Mutating a minibinder against a DUF6438 domain-containing protein

The target is a DUF6438 domain-containing protein from Tenacibaculum sp. MAR_2009_124, and the sequence used here may represent just one domain of it. Its site spans several strands and their neighboring loops. The binder is a largely helical miniprotein of 73 residues. All structures and binding effects described here are computational predictions, with no experimental measurement behind them.

Target sequence: MYLNLKMTSILMVITFCYSCSLQNKFLPIHVEKKECLYGCQAYSVRISNDKKLEFEGKKNTVLIGKFSVVLSKSEHMSLLAQYEKIDYSKKNTSEERYIYDLQVTEIRDNRNFYSFQKKDIDNMEVAKFIVLLEEILKNKKVIN

Starting binder sequence: NPSMSKSLSEHIDDLIRRAEELGIPYTPEEEEAVRRWREEGLDYLDPPAHREAFRELLRRLQREVAEIEDALQ

Here is the predicted structure of the unmutated complex.
Amino acid sequence: MYLNLKMTSILMVITFCYSCSLQNKFLPIHVEKKECLYGCQAYSVRISNDKKLEFEGKKNTVLIGKFSVVLSKSEHMSLLAQYEKIDYSKKNTSEERYIYDLQVTEIRDNRNFYSFQKKDIDNMEVAKFIVLLEEILKNKKVIN
Amino acid sequence: NPSMSKSLSEHIDDLIRRAEELGIPYTPEEEEAVRRWREEGLDYLDPPAHREAFRELLRRLQREVAEIEDALQ
């Protein structure tokens, strides 16, 4: 009765405030896909609190130059939720010899930094974040 | 915000420098490719034929540098 309605309202408020606080802790997120020896799509992305993604196509992308990409609310929230799952205390531990055919990916926020080639990824949440980001960028027609 | 990792160009330059310090020789074709690389940078690699030849050079240099450096341990 009245207690259930009040408990639902308090929980909804707490959940909403918690989500807002989490969004502000690591933004902006920067991703760079660097040039490689074999035709990699080189680009950079900045993800902020607004529902926009700042894209710069550098080489072999659909769009070259700087563009502001509109994200749906669900796309923006999904990117941030997937990013939040990344545990930066886990290392991408398979440091191996640099391979010129493979693309370097940089990911950073205001506190954290990863730089890796896909052969070196042990962190599944990083891989999932990159897959999600690239699916969105493909759907927006800024990359192939 | 500046990148914190080496670029492709920086990786290539470092390998070439290390190979030359160790005395690893070039063929005449490889010497020309390195000269073009130094003058033109990544633009030299836009044609597929240049890229393929340069990739073979980089693979050879990387293998031979690793062999020499391992032997020196």

At the outset, the binder's N-terminal loop lies along target strand residues Lys34, Glu106, Arg108 and Phe113. Its first and fourth helices meet the target loops bearing Glu35 to Tyr38 and Arg97 to Asp101. Each mutant is compared with the parent sequence, the best design up to that point. In a mutation's name, the position always belongs to the binder.

The first mutant is S7Q/H11Y/D46Y. Binder Ser7 and Asp46 only graze target Lys34 and Lys59, respectively, while His11 rests on target Tyr98 and forms a backbone hydrogen bond with Tyr100. The combination is predicted to be detrimental to binding. The mutant has no reliable bound arrangement, and the blame cannot be assigned to any one mutation.

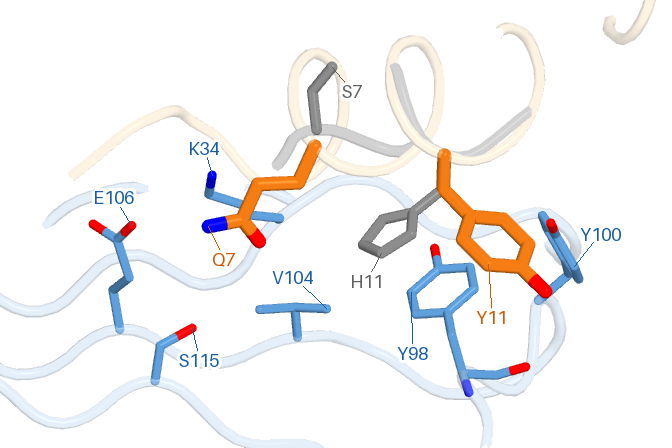
H11Y and S7Q overlaid on the parent's pose near target Lys34, Tyr98 and Tyr100, with old side chains gray, new ones orange and target residues blue. Only one of the repeated predictions is pictured each time, with dashes for its possible hydrogen bonds; the text goes by what most predictions agree on, which may be fewer bonds.

M4F replaces a methionine that lies against target Phe113 and hydrogen-bonds through the backbone to Glu106. If it goes ahead, the parent sequence is expected to be roughly matched as a binder. Phe4 merely brushes Glu106, and binder Ser3 loses its bond to target Lys34. The contacts do not explain why these losses cost so little, and the parent stays.

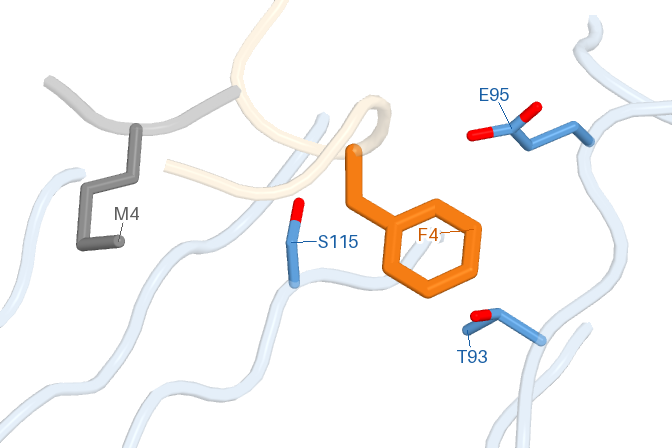
M4F, with the old binder overlaid on the new pose, near target Thr93, Glu95 and Ser115.

R59Y removes the salt bridge between the fourth helix's Arg59 and target Asp101. Introduced into this binder, it is a large predicted improvement. Tyr59 stacks against target Tyr100 and hydrogen-bonds to Asp101 and to the backbone of both residues, while binder Ser3 gains a bond to target Glu32. A rigid ring tipped with a hydroxyl probably suits this loop better than a flexible charge, since it offers packing and polar bonding together. This mutant becomes the parent sequence.

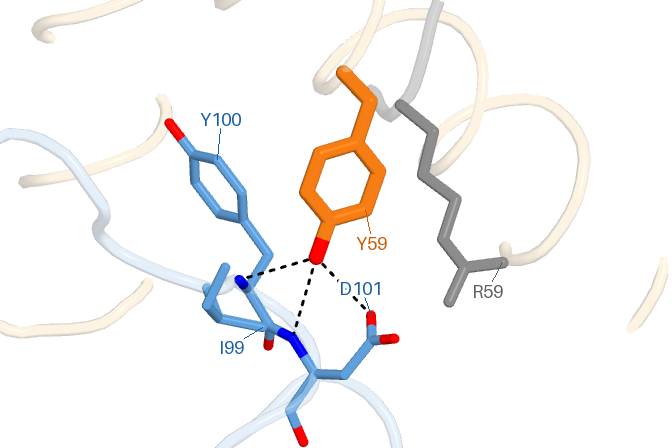
R59Y beside target Ile99, Tyr100 and Asp101.

S5Y/H11I/Y59R alters Ser5, which hydrogen-bonds to target Lys34 and Glu106, along with His11 on target Tyr98 and Tyr59 at target Tyr100 and Asp101. The modelled grip on the target loosens greatly, and no dependable pose emerges. Undoing R59Y probably contributes, but the other mutations may also do harm.

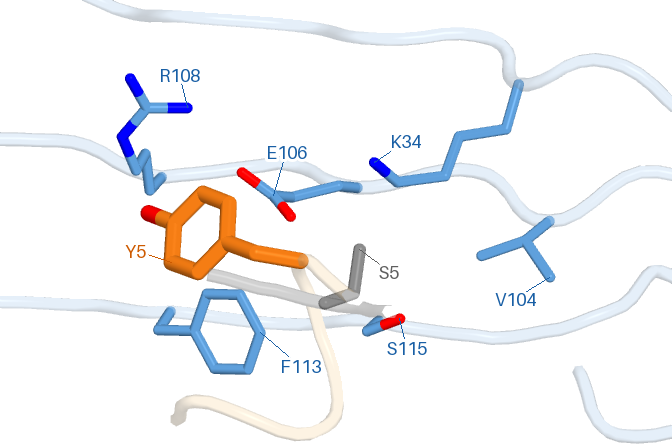
S5Y overlaid on the parent's pose near target Lys34, Val104, Glu106 and Ser115.

E31R reverses a charge on the second helix, where Glu31 has no lasting contact with the target. Predicted affinity is similar to that of the parent sequence. Arg31 likewise stays clear of the target, which probably explains the indifference, and the mutation is not kept.

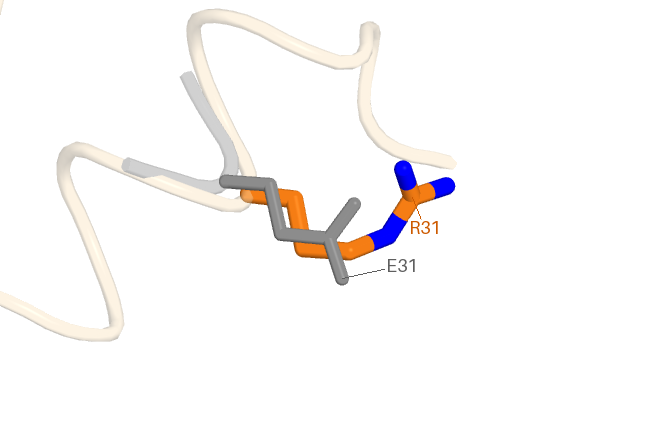
E31R, with no target residue close enough to be drawn.

N1W replaces the terminal asparagine, which touches target His30 and makes a backbone hydrogen bond with Arg108. With it in place, the binder is expected to bind about as well as before. Trp1 lies against target His30 and Arg46, so new packing may simply offset the lost bond. The parent is retained.

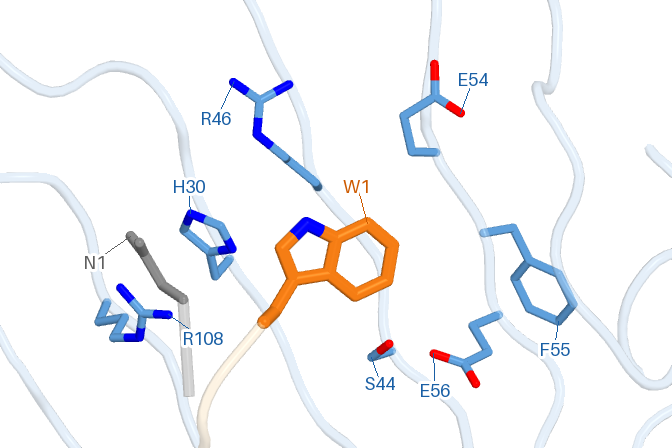
N1W near target His30, Arg46 and Arg108.

L8Y enlarges a first-helix leucine that nestles against target Glu35, Cys36 and Leu37. The computed verdict is strongly detrimental, and the mutant cannot be placed on the target with confidence. A long, flat ring with a polar tip may fit poorly in the space that leucine fills.

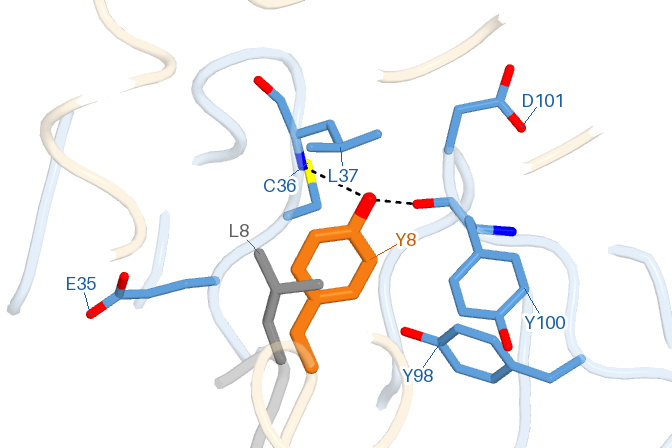
L8Y near target Glu35, Cys36, Leu37 and Tyr100.

P2K/S5Y/E52T changes Pro2, with its backbone bond to target Arg108; Ser5, bonded to target Lys34 and Glu106; and Glu52, which touches and hydrogen-bonds to target Tyr38. If these go ahead, the parent sequence is predicted to be by far the better binder. No trustworthy pose is found. Both the terminal loop and the fourth helix are altered, so the cause remains unresolved.

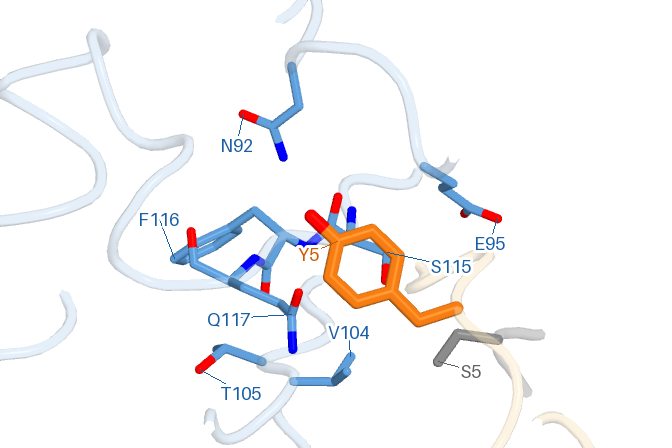
S5Y overlaid on the parent's pose near target Val104, Thr105 and Ser115.

S5A/I12S/R51Q removes the hydroxyl of Ser5 beside target Glu106, the greasy side chain of Ile12 on target Tyr100, and the arginine lying over target Leu37 and Tyr38. Together these are a major predicted setback, leaving the binding mode uncertain. Lost hydrogen bonding and lost packing are both reasonable suspects, but this mutant cannot separate them.

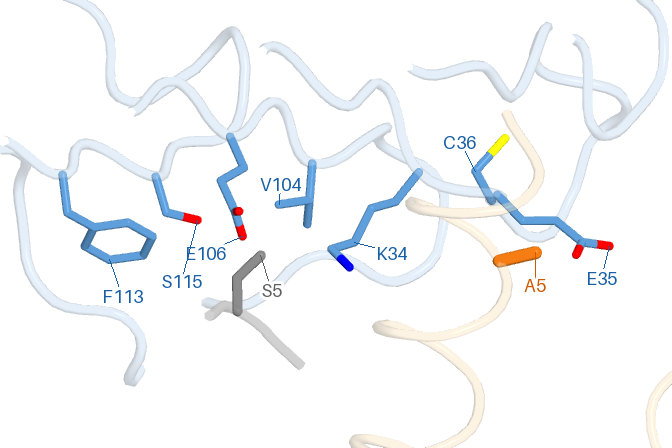
S5A overlaid on the parent's pose near target Lys34, Glu106 and Ser115.

M4P puts proline in place of the methionine that contacts target Phe113 and Glu106. The predicted grip loosens. Pro4 still meets Phe113, but the backbone bond to Glu106 disappears, as does the bond from binder Ser3 to target Glu32. Proline has no amide hydrogen to donate and also restricts the chain's shape. Because M4F loses the same backbone bond at little cost, the restriction may be what matters more.

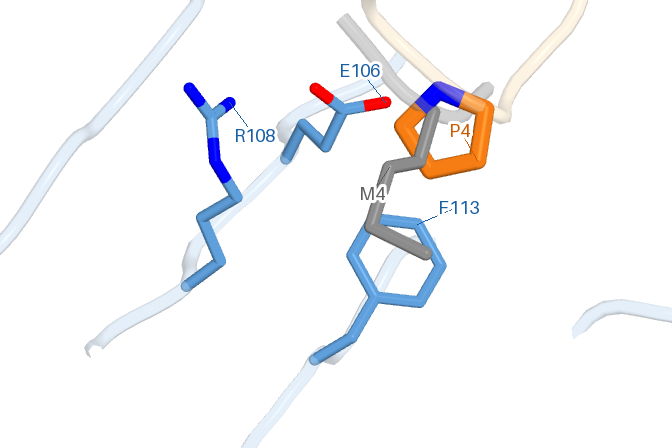
M4P beside target Glu106, Arg108 and Phe113.

S5H changes only Ser5, whose backbone bonds to target Lys34 and Glu106 and whose hydroxyl also reaches Glu106. Predicted affinity is far lower than the parent's. His5 makes just a glancing contact with Lys34, and binder Asn1, Ser3 and Met4 lose their respective bonds to target Arg108, Glu32 and Glu106. A small hydroxyl side chain apparently lets the whole loop sit close to the strands. That would also fit the earlier mutants with tyrosine or alanine here, although they carry other mutations.

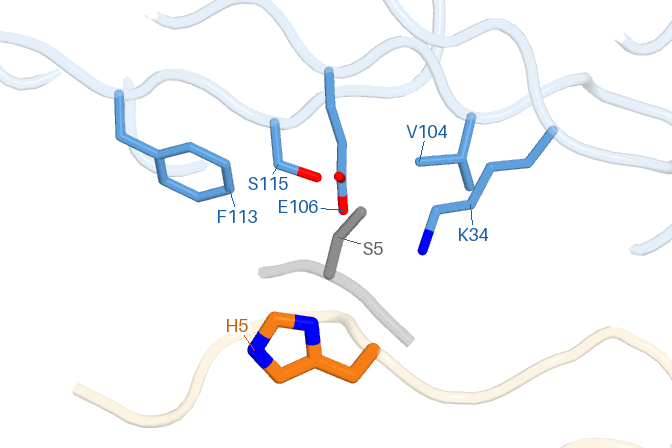
S5H near target Lys34, Val104, Glu106 and Ser115.

S3P/S5Y/H11V replaces Ser3, which hydrogen-bonds to target Glu32, Lys34 and Glu106, together with Ser5 on the same strands and His11 on target Tyr98. With these in place, the binder is expected to bind much worse. It adopts no convincing pose. Losing both serines plausibly unfastens the terminal loop, though the share of each mutation is unknown.

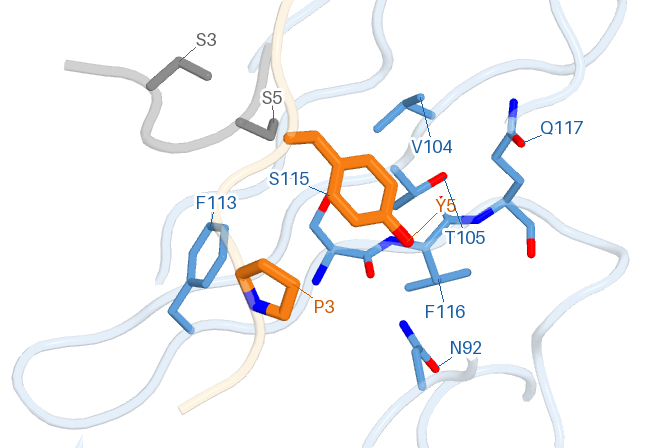
S5Y and S3P overlaid on the parent's pose near target Val104, Phe113 and Ser115.

H11V alone exchanges the histidine resting on target Tyr98 for valine. The mutation is computed to be severely detrimental, and no well-defined complex results. Valine is short and β-branched, so it may both miss Tyr98 and unsettle the helix. The mutants containing isoleucine or tyrosine here also fare poorly, consistent with a preference for histidine's compact, polar ring, although neither isolates the position.

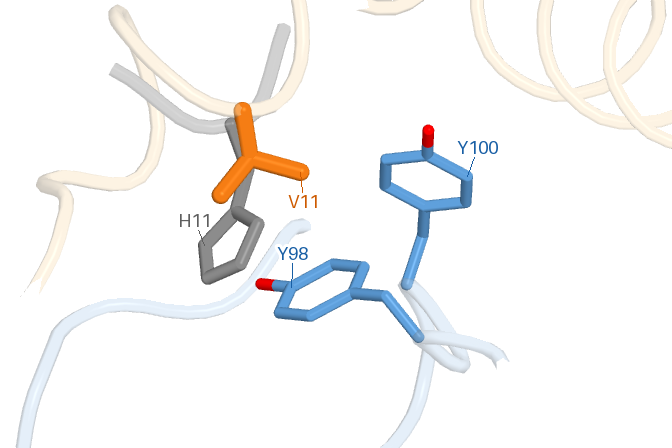
H11V beside target Tyr98 and Tyr100.

L8F returns to the leucine set against target Glu35, Cys36 and Leu37. If it goes ahead, the parent sequence is expected to remain the better binder. Phe8 keeps these contacts and reaches target Tyr100, and binder Ser5 gains a bond to target Lys34, so the contacts alone do not explain the decline. Taken with L8Y, the result suggests that an aromatic ring is the wrong shape here and that a hydroxyl on it adds to the penalty.

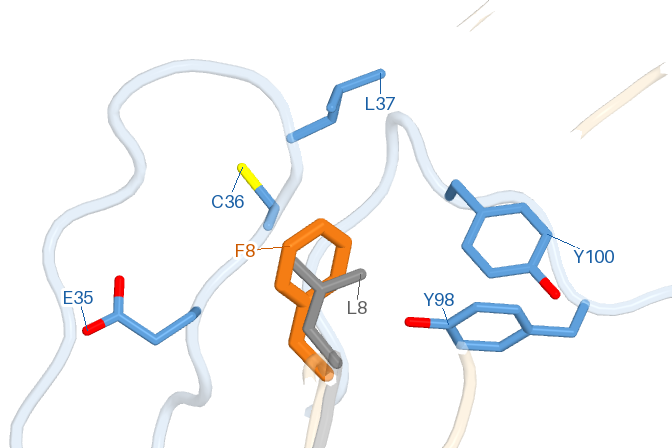
L8F near target Glu35, Cys36, Leu37 and Tyr100.

N1L/L58V/A66E changes Asn1, next to target His30 and Arg108; Leu58, against target Tyr100; and Ala66, which has no persistent contact. Introduced into this binder, the set is a predicted improvement and becomes the parent sequence. Leu1 lies on His30 and Arg108, Val58 touches target Leu37 as well as Tyr100, and Glu66 forms a salt bridge with target Arg97. Elsewhere, binder Arg51 bonds to the Leu37 backbone, and Tyr59 and Gln62 gain packing on target Asp101 and Tyr100, respectively. Binder Ser3's bond to target Glu32 is lost, as are Arg51's packing and Glu52's bond at target Tyr38. The new charge pair and a slightly reseated fourth helix may both help, but no single mutation can take the credit.

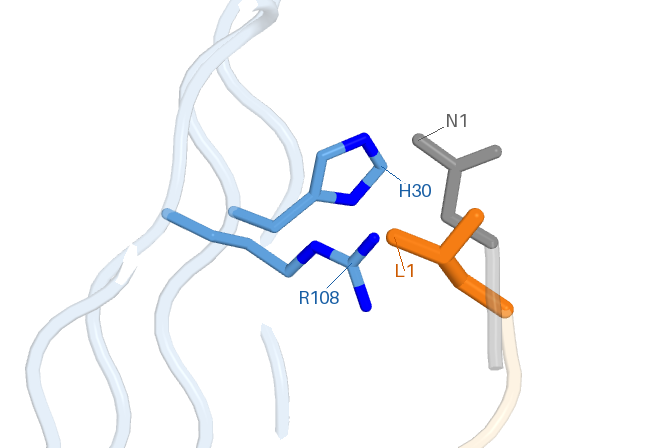
N1L beside target His30 and Arg108.

L15M/L42V/R51H alters Leu15 on target Tyr100, Leu42 at the fringe of target Glu35, and Arg51, bonded to the backbone of target Leu37. The modelled grip loosens sharply, and the pose becomes unreliable. Histidine may be too short to preserve arginine's bond, but disturbed packing at either leucine could also be responsible.

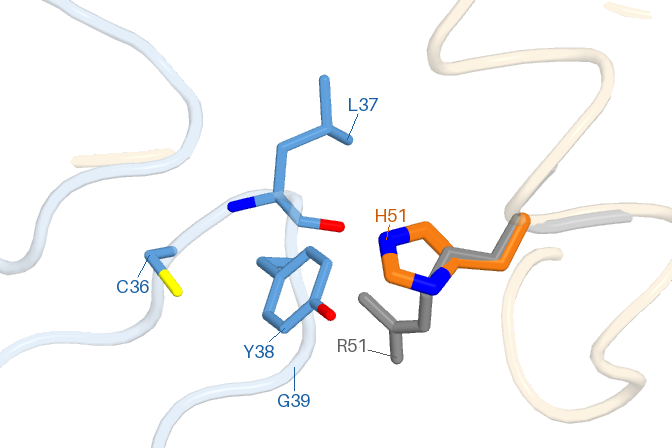
R51H overlaid on the parent's pose near target Cys36, Leu37, Tyr38 and Gly39.

L1N/Y59R/E66A restores the starting residues in place of Leu1 on target His30 and Arg108, Tyr59 on target Asp101, and Glu66 on target Arg97. Predicted affinity falls far below the parent's. None of the restored residues holds a stable contact. Binder Met4 leaves target Phe113 and Arg51 loses its bond to target Leu37, although His11 gains packing and a backbone bond at target Tyr100. Given the effect of R59Y alone, losing the tyrosine is probably a substantial part of the cause.

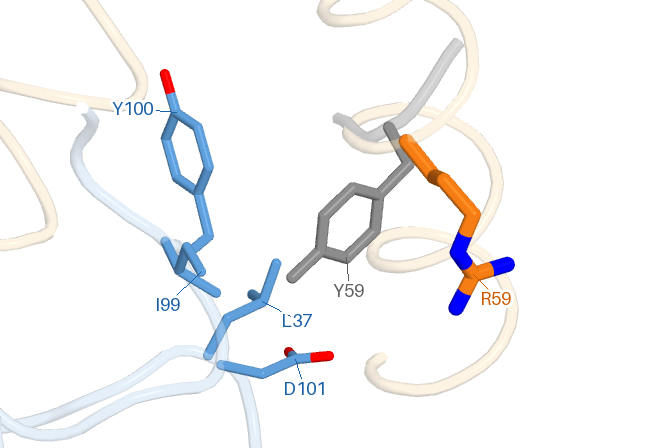
Y59R near target Leu37, Ile99, Tyr100 and Asp101.

The best design overall is therefore N1L/L58V/R59Y/A66E, which is predicted to bind far better than the starting sequence, through a confidently modelled interface.

Final binder sequence: LPSMSKSLSEHIDDLIRRAEELGIPYTPEEEEAVRRWREEGLDYLDPPAHREAFRELVYRLQREVEEIEDALQ

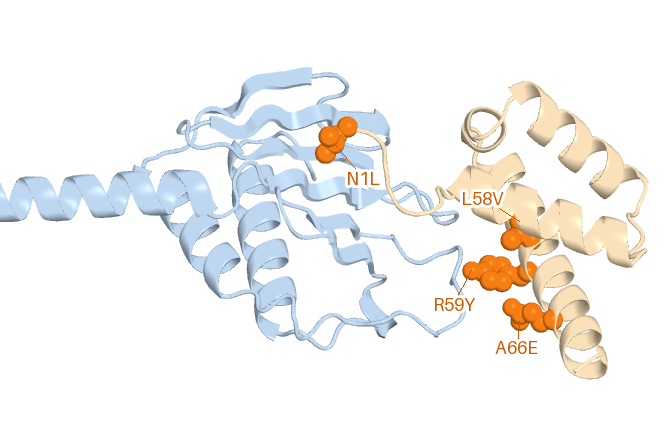
The whole final complex, with the target pale blue, the binder pale orange and side chains that differ from the start shown as orange spheres.

For this target, the predictions favor a binder loop fastened to the strands and helices packed against the adjacent loops. In the binder's loop, position 5 favors a small serine that hydrogen-bonds to target Lys34 and Glu106, supported by Ser3, while positions 1 and 4 can accept an aromatic residue. The first helix favors leucine at 8 against target Glu35 to Leu37 and histidine at 11 against target Tyr98. Its hydrophobic Ile12 and Leu15 cover target Tyr100, though neither is tested alone. On the fourth helix, the clearest gain comes from tyrosine at 59 beside target Tyr100 and Asp101, with Arg55 supplying a salt bridge to the latter. Valine at 58 and glutamate at 66, facing target Arg97, are favored as a group with leucine at 1. The predictions argue against proline at 4, bulk at 5, aromatic rings at 8, valine at 11 and a return to arginine at 59.